Shaping a nanobody against a YafQ family toxin

A lysine stands on a helix of the target, a type II toxin-antitoxin system YafQ family toxin from Prevotellaceae, and meets a pair of aspartates from the starting nanobody. Around it lie more lysines, an exposed strand and a second helix rich in nonpolar side chains.

Target sequence: MELKVTTQFKKDLKRYKHHVNLMNSLEIVLCRLQEEGEVAPEYLPHPLRGDYKDCMECHVMDDFLLIWFDKSEPVIKLLRLGSHAELFGKGKKK

Starting nanobody: QVQLVESGGGLVQVGGSLRLSCVVSGSISRMDLMGWYRQAPGKRREMVADILSPSATDYAGSVKGRFTISRDNAKKTSYLQMNNVKPEDTGVYYCRLESVDDYWGQGTQVTVSS

Co-folded model of the target and the binder:
């Protein structure tokens, strides 16, 4: 699979560069996503709906989520990285 | 202290190839974003390519299919392979490291001649 970083994902990534454990877990997740086209089950991957139709989400660690678009094979677009509250806003549920 | 040193720039004929290298001195993380930017005279500096380990990439539309970014984490080096170069590729090429802070190289001139 070919991974593409989006502009928003690069901004999200920069925000969390200091979070060493998150960066280590994210590297593991991205490595498997590139190699296998999927993440390991322990990261609880699942499809999203609504505004994120055709996107997948997983739990990288704690409350941190990765969102990617996987309907452009062989390309996977990395869309978002952040906490649930940050990505879906206060008072919203996905 | 982080320093970036570009090399490999120079004169290249239209349709030719050139490989740029950027060596990082100092500490880097595998999850730091490495990139190449360019600036033609009188124009703004523009993104050419970015790479995140494990090889997650982004390219400017004008170079996709002609340029390839890669990195060697053991050597702390990023590469920009420029193939089928065009006159509009002329400019100063800067490497960038997006870590906790941003770091830029001094730039290397690429000149495409007919």
């Amino acid at each position: 699979m070919e991974l593409k970083v989006t502009t928003q994902f690069k901004k999200d990534l920069k925000r969390y560069k200091h979070h060493v454990n998150l960066m280590n877990s994210l590297e593991i997740v991205l490595c498997r996503l590139q190699e296998e086209g999927e993440v390991a089950p322990e990261y609880l991957p699942h499809p999203l709906r609504g505004d994120y139709k055709d996107c997948m989400e997983c739990h990288v660690m704690d409350d941190f989520l990765l969102i990617w678009f996987d309907k452009s094979e062989p390309v996977i677009k990395l869309l978002r990285l952040g906490s649930h509250a940050e990505l879906f806003g206060k008072g919203k549920k996905k | 202290q982080v320093q970036l040193v570009e090399s490999g720039g120079g004169l290249v004929q239209v349709g030719g190839s050139l490989r740029l290298s950027c060596v990082v001195s100092g500490s880097i993380s595998r999850m730091d974003l490495m990139g190449w930017y360019r600036q033609a005279p009188g124009k703004r500096r523009e993104m050419v390519a970015d790479i995140l380990s494990p090889s997650a990439t982004d390219y400017a539309g004008s170079v996709k299919g002609r340029f390839t970014i890669s990195r060697d984490n053991a050597k702390k080096t990023s590469y920009l392979q420029m193939n089928n170069v065009k006159p509009e590729d002329t400019g100063v090429y800067y490497c960038r490291l997006e870590s906790v802070d941003d770091y830029w190289g001094q730039g290397t001139q690429v000149t495409v001649s007919s």

Every structure and binding effect here is computed rather than measured. Numbering runs sequentially along each chain, not by an antibody scheme, and CDR1 to CDR3 are the nanobody's binding loops.

At the start, the binder's Asp50 and Asp58 form salt bridges with that lysine, the target's Lys10, while its Thr57 hydrogen-bonds, backbone to backbone, with the target's strand at Leu3 and Val5. Each design is made from the running best and compared with it. Replacements are always in the binder.

Does the nanobody bind better with Leu33Ile in CDR1 and Thr57Ile in CDR2? Result: no, it is predicted to bind far worse. Ile33 adds the target's Leu13 to its contact with Lys10, but Ile57 loses the backbone bond to Val5, and the binder's Asp58 parts from Lys10. Those polar losses may outweigh the added packing.

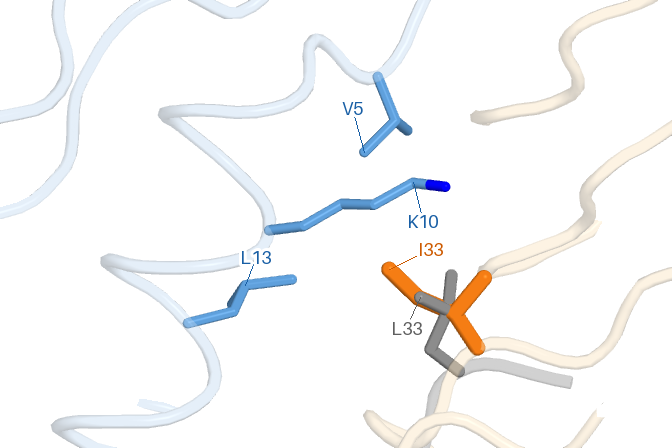
Leu33Ile near the target's Val5, Lys10 and Leu13, with the old side chain gray, the new one orange and target residues blue. Only one of the repeated predictions is pictured each time, with dashes for its possible hydrogen bonds; the text goes by what most predictions agree on, which may be fewer bonds.

Are Pro54Leu in CDR2 and Glu98Asp in CDR3 positive, negative or null for affinity? Result: positive, by prediction, and both are carried forward. Leu54 gives up proline's contacts with the target's Leu30, Cys31 and Gln34. However, where Glu98 only grazed the target, Asp98 forms a salt bridge with Lys14 and a backbone hydrogen bond to Lys17. Better charge pairing plausibly pays for the lost packing.

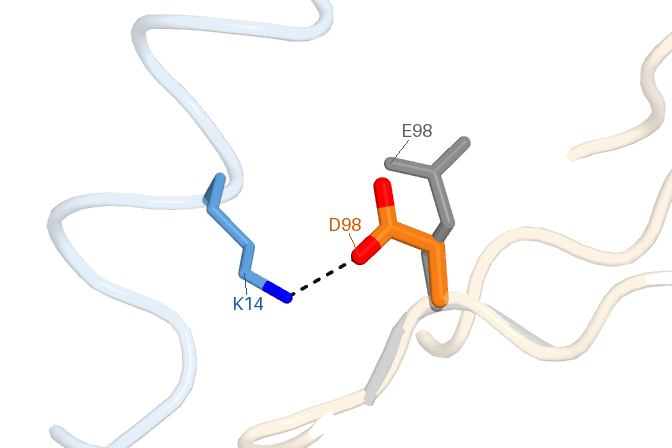
Glu98Asp beside the target's Lys14.

What verdict describes the effect of Ser53Ile and Leu54Ala in CDR2 on predicted binding? Result: improvement, and this becomes the running best. Neither old residue had a steady contact. Now Ile53 lies against the target's Glu27 and Leu30, and Ala54 against Leu30, Cys31 and Gln34. A larger nonpolar side chain followed by a small one seems to fit this helix.

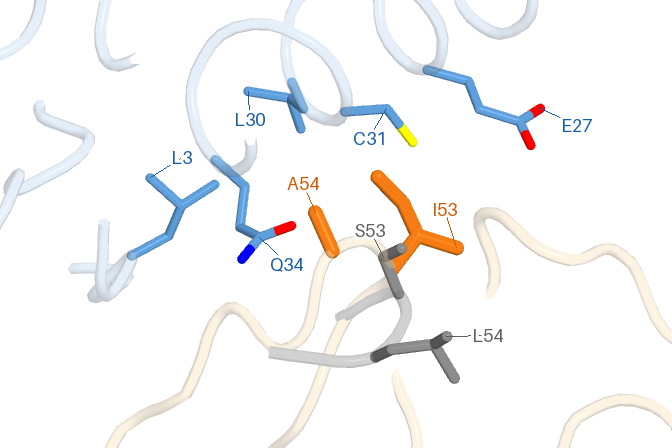
Leu54Ala and Ser53Ile near the target's Glu27, Leu30, Cys31 and Gln34, with the old binder laid onto the new pose.

Is affinity likely to rise or fall with Asp50Gln and Ala56Val in CDR2? Result: it is expected to fall sharply. Neutral Gln50 loses the salt bridge to the target's Lys10. Val56 still touches Leu3, but the neighboring Thr57 loses its backbone bonds to the strand, perhaps because the branched valine crowds it.

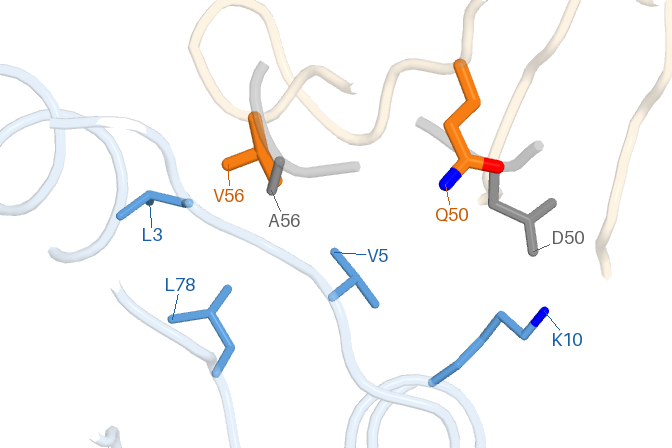
Ala56Val and Asp50Gln near the target's Leu3, Val5, Lys10 and Leu78.

Does the binder hold on as well with Ala56Arg in CDR2 and Ser99Asp in CDR3? Result: no, its predicted hold is far weaker. Ala56 had rested on the target's Leu3, and Ser99 had a backbone bond to Lys14. The new complex cannot be placed reliably, so contacts offer no explanation, though a long, charged arginine seems ill suited to alanine's nonpolar spot.

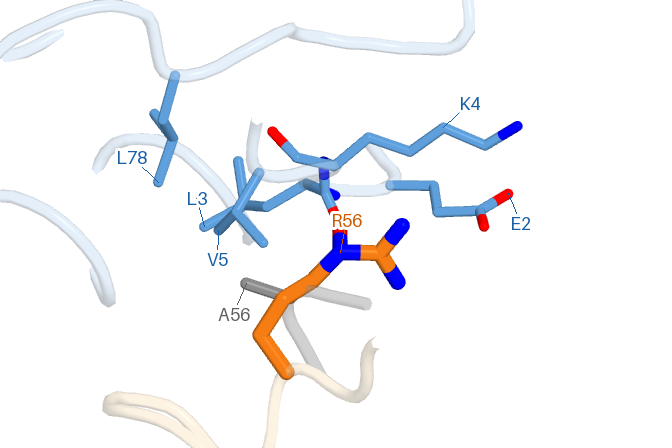
Ala56Arg near the target's Leu3, Lys4, Val5 and Leu78.

Is binding better with Met31Gln in CDR1 and Asp98Glu in CDR3? Result: no, it is predicted to be about the same, and neither is kept. Met31 lay against the target's Met23, Leu26 and Glu27, whereas Gln31 stays on Met23 and hydrogen-bonds to Asn24 and Glu27. Glu98 preserves the links to Lys14 and Lys17. Polar contacts may be standing in for the lost packing.

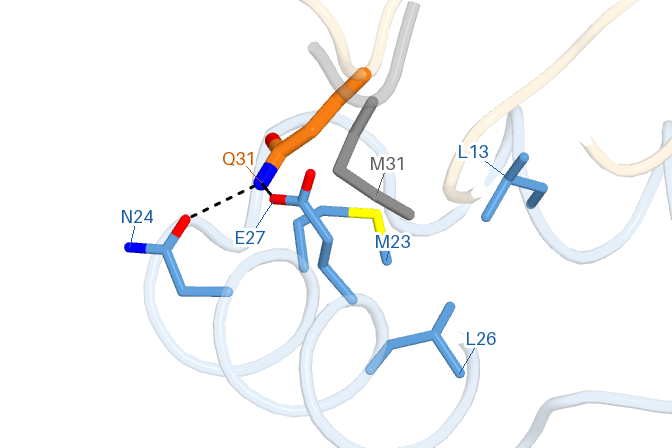
Met31Gln near the target's Met23, Asn24, Leu26 and Glu27.

How do Asp32Asn in CDR1 and Leu52Phe in CDR2 rate for affinity? Result: strongly negative, as modelled. Position 32 stays marginal, while Phe52 extends from the target's Leu13 to Val5 and Lys10, and the binder's Met31 leaves the second helix. The ring may be too bulky here, despite touching more of the target.

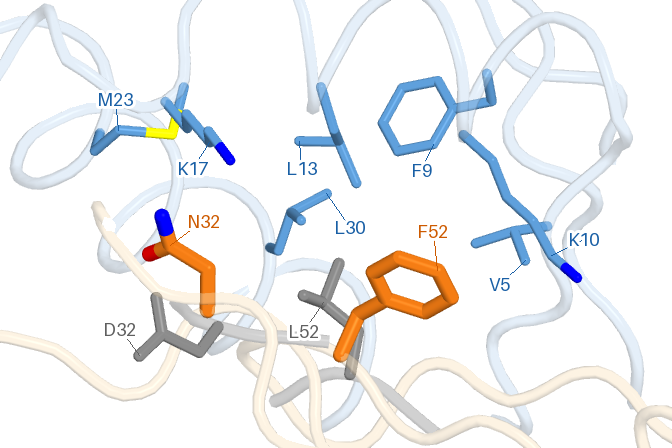
Leu52Phe and Asp32Asn near the target's Val5, Lys10, Leu13 and Lys17.

What follows from Ile53Val in CDR2 and Ser99His in CDR3? Result: decline, in predicted binding. The shorter Val53 keeps the target's Glu27 and picks up Leu13 and Leu26, but loses Leu30. The backbone bond from position 99 moves from Lys14 to Lys17. Isoleucine's extra reach may matter, though histidine could equally be responsible.

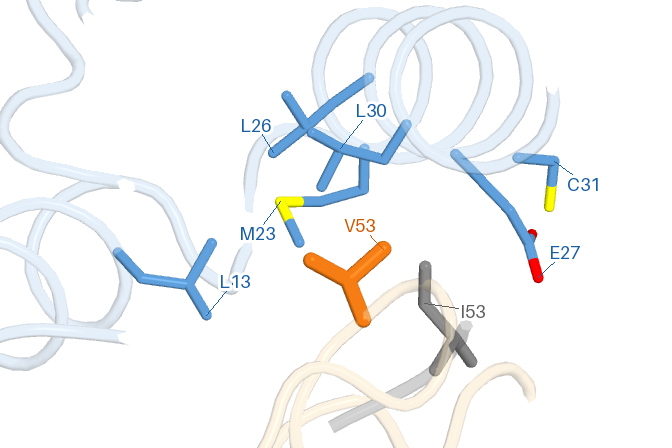
Ile53Val near the target's Leu13, Leu26, Glu27 and Leu30.

Do Thr57Tyr and Asp58Glu in CDR2 gain or lose affinity? Result: they are predicted to lose a great deal. Tyr57 only skims the target's Leu3 and Val5, where threonine made backbone bonds. Glu58 keeps the Lys10 salt bridge without aspartate's packing on Val5 and Lys10. Charge alone seems unable to make up for a loosened strand.

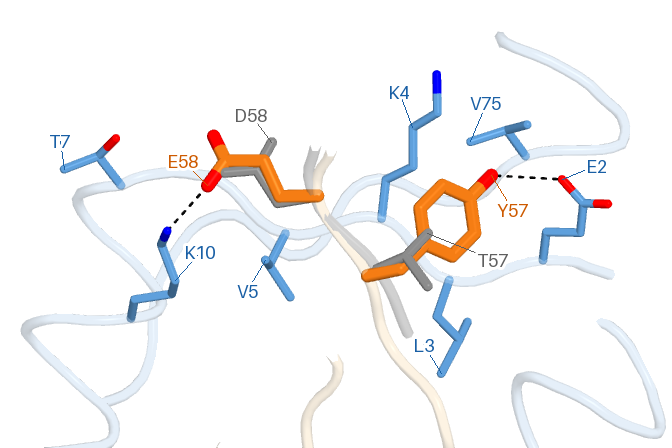
Thr57Tyr and Asp58Glu near the target's Leu3, Lys4, Val5 and Lys10.

Does the grip hold with Thr57Gln and Asp58Glu at the same positions? Result: no, the computed grip is much weaker. This time the backbone bonds to the target's strand survive, but Glu58 loses Lys10 and merely brushes Val5. Glutamate is common to this design and the previous one, which suggests, without proving, that aspartate's shorter length matters.

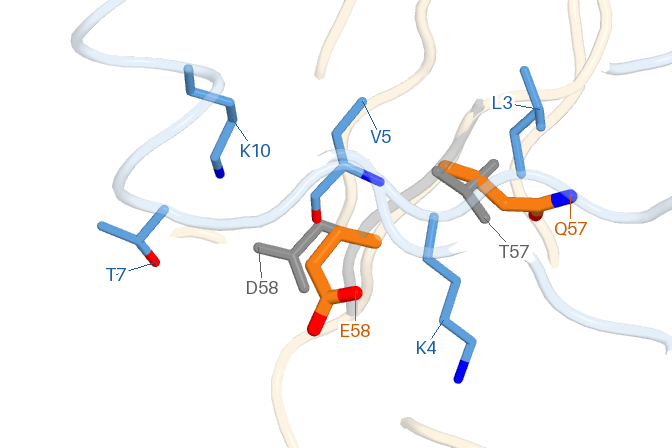
Thr57Gln and Asp58Glu near the target's Leu3, Val5, Thr7 and Lys10.

Does the nanobody bind better with Asp32Thr in CDR1 and Asp50Thr in CDR2? Result: no, far worse in the prediction. Position 32 had little contact to lose. Thr50 still touches the target's Lys10, but a neutral hydrogen bond takes the place of the salt bridge. Together with Asp50Gln, this points to a need for negative charge here.

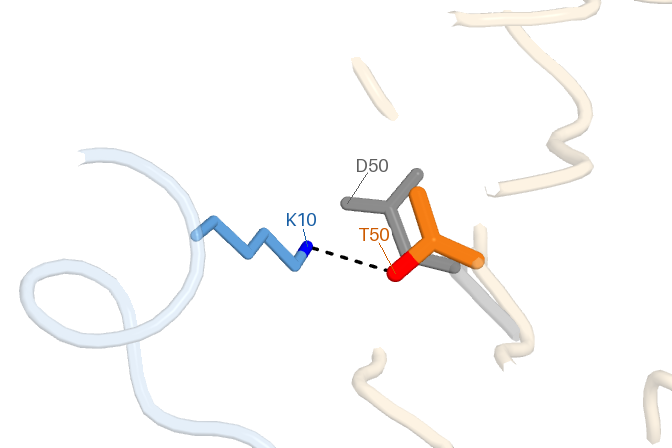
Asp50Thr beside the target's Lys10.

Are Ala56Met in CDR2 and Val100Ile in CDR3 positive, negative or null? Result: negative for predicted affinity. Ile100 rests on the target's Lys17 as valine did. Met56 reaches beyond Leu3 to Leu30 and Gln34, while the binder's Ala54 loses Gln34. Like valine and arginine, methionine may be more than position 56 has room for.

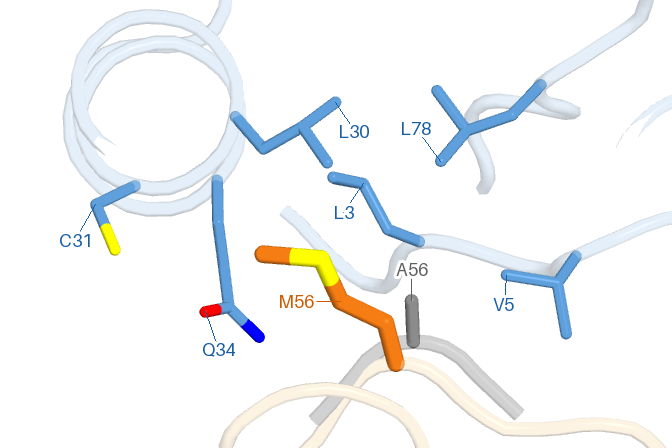
Ala56Met near the target's Leu3, Leu30, Cys31 and Gln34.

Which word sums up Tyr59Arg in CDR2 with Asp98Glu in CDR3? Result: decline, in modelled affinity. Tyr59 hardly met the target's Lys4, and Arg59 brings a like charge close to it. Glu98 loses the bonds to Lys14 and Lys17. Since Asp98Glu appeared earlier in a design that held level, repulsion from the arginine is the likelier cause.

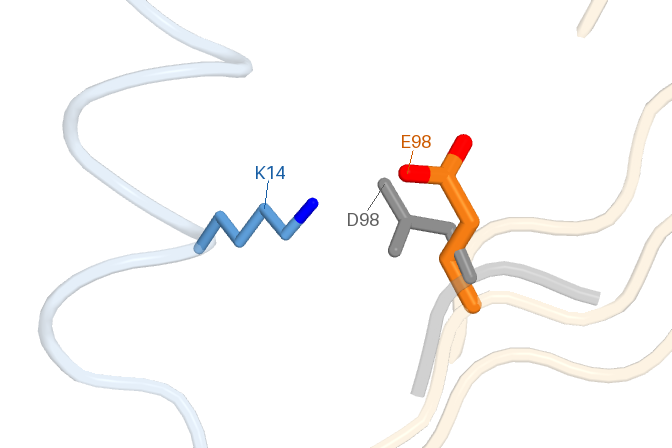
Asp98Glu beside the target's Lys14.

Is affinity likely to rise or fall with Leu52Val and Ser55Asn in CDR2? Result: it is expected to rise, and both join the running best. Val52 keeps the target's Leu13 and adds Val5, while Asn55, like serine, only grazes Leu3. In CDR1, Arg30 gains Met23 and Asn24, Leu33 gains Leu13, and Met31 leaves the second helix. Weaker designs also lost Met31's packing, so that change alone says little. The compact valine may let the loops settle closer.

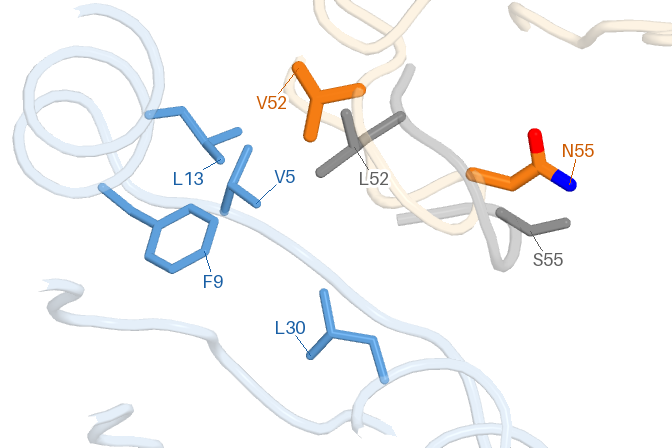
Leu52Val and Ser55Asn near the target's Val5, Phe9, Leu13 and Leu30.

Does the binder hold on as well with Leu33Ile in CDR1 and Ile53Phe in CDR2? Result: no, less well by prediction. Ile33 keeps the target's Leu13 but trades Lys14 and Lys17 for Lys10. Phe53 gives up Leu13, Met23 and Leu26, which isoleucine had come to touch, and reaches Leu3 and Cys31. The whole pose shifts, possibly to accommodate the ring.

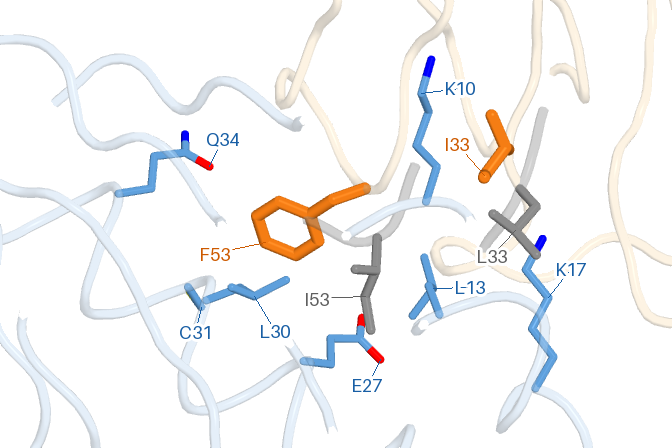
Ile53Phe and Leu33Ile near the target's Lys10, Leu13, Glu27, Leu30 and Cys31.

Is binding better with Leu33Phe in CDR1 and Asp98Gly in CDR3? Result: no, it is computed to be far worse. Leu33 spanned the target's Leu13, Lys14 and Lys17, but Phe33 touches only Lys14. Glycine cannot make the salt bridge that Asp98 now forms with Lys17. Either loss could account for the drop.

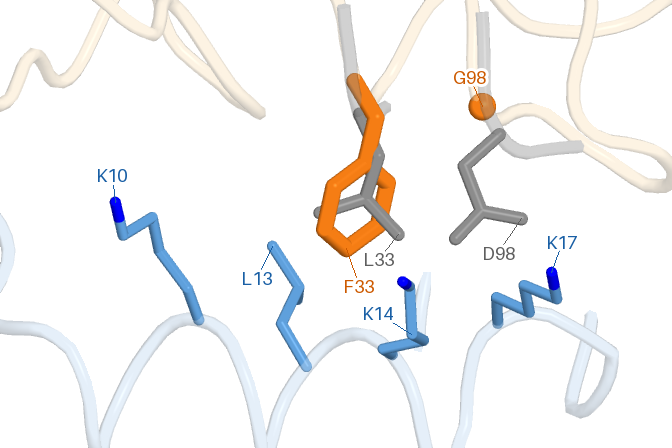
Leu33Phe and Asp98Gly near the target's Lys10, Leu13, Lys14 and Lys17.

How do Thr57Tyr and Asp58Trp in CDR2 rate for affinity? Result: strongly negative, in the prediction. Here Tyr57 keeps the backbone bonds and adds contacts along the target's Glu2, Leu3 and Lys4. Trp58 leans on Lys10 but cannot pair with its charge, and the binder's Lys64 comes near the like-charged Lys4. Extra aromatic surface appears a poor exchange for a salt bridge.

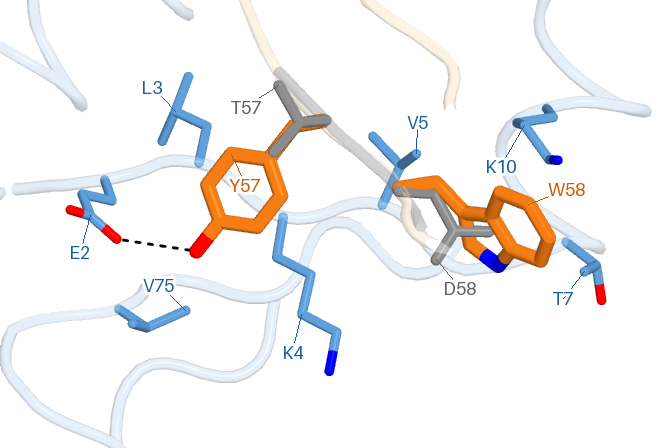
Thr57Tyr and Asp58Trp near the target's Glu2, Leu3, Lys4 and Lys10.

What verdict fits Asp32Val in CDR1 with Asn55Tyr in CDR2? Result: decline, in expected affinity. Tyr55 stays peripheral. Val32 packs against the target's Leu13 and Lys17, where aspartate made little contact, but the binder's Leu33 slides from Leu13, Lys14 and Lys17 to Lys10. The valine may be displacing a better-fitting neighbor.

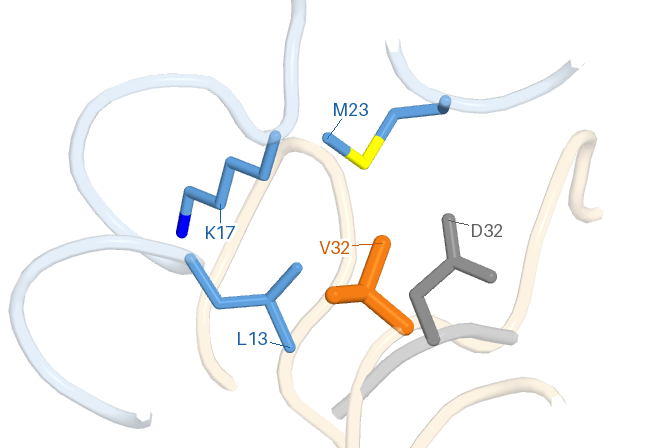
Asp32Val near the target's Leu13, Lys17 and Met23.

Do Arg30Gly in CDR1 and Asp98Trp in CDR3 gain or lose affinity? Result: a large loss is predicted. Glycine drops arginine's salt bridge with the target's Glu27 and its hydrogen bonds to Asn24 and the Met23 backbone. Trp98 lies against Lys10 and Lys14 but forfeits the Lys17 salt bridge. Removing charge pairs on both sides probably explains the fall.

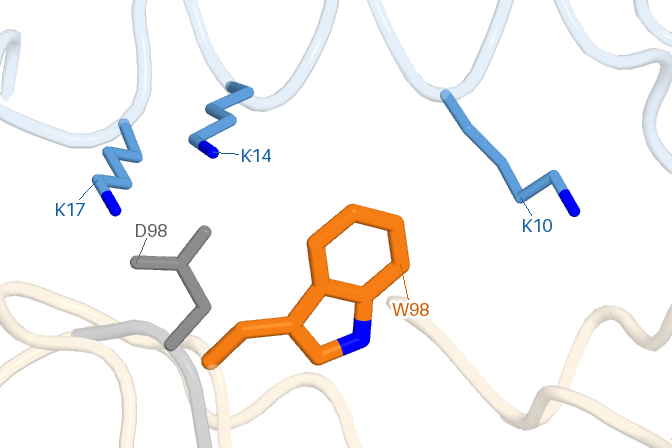
Asp98Trp near the target's Lys10, Lys14 and Lys17.

The overall best design carries Leu52Val, Ser53Ile, Pro54Ala, Ser55Asn and Glu98Asp. It is predicted to bind far better than the start, with a confidently modelled interface.

Final nanobody: QVQLVESGGGLVQVGGSLRLSCVVSGSISRMDLMGWYRQAPGKRREMVADIVIANATDYAGSVKGRFTISRDNAKKTSYLQMNNVKPEDTGVYYCRLDSVDDYWGQGTQVTVSS

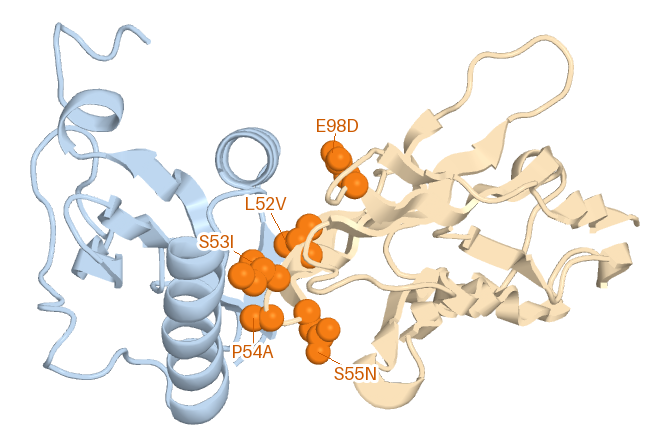
The final complex, with the target pale blue, the binder pale orange and side chains that differ from the start as orange spheres.

Because replacements came in pairs, the preferences at single positions remain inferences. The predictions favor a binder that answers the target's charges: Asp50 and Asp58 for Lys10, an acidic residue at 98 for Lys14 or Lys17, and Arg30 for Glu27. They also favor modest nonpolar side chains in between, with Leu33 and Val52 on the target's Leu13, Ile53 and Ala54 along the second helix, and a small Ala56 on Leu3, leaving Thr57 to pair its backbone with the strand.

The predictions disfavor neutralizing those charges, bringing positive charge near the target's Lys4, enlarging position 56, and placing aromatic rings at binder positions 33, 52, 53, 57, 58 or 98. On this surface, close fit and matched charge appear to count for more than added bulk.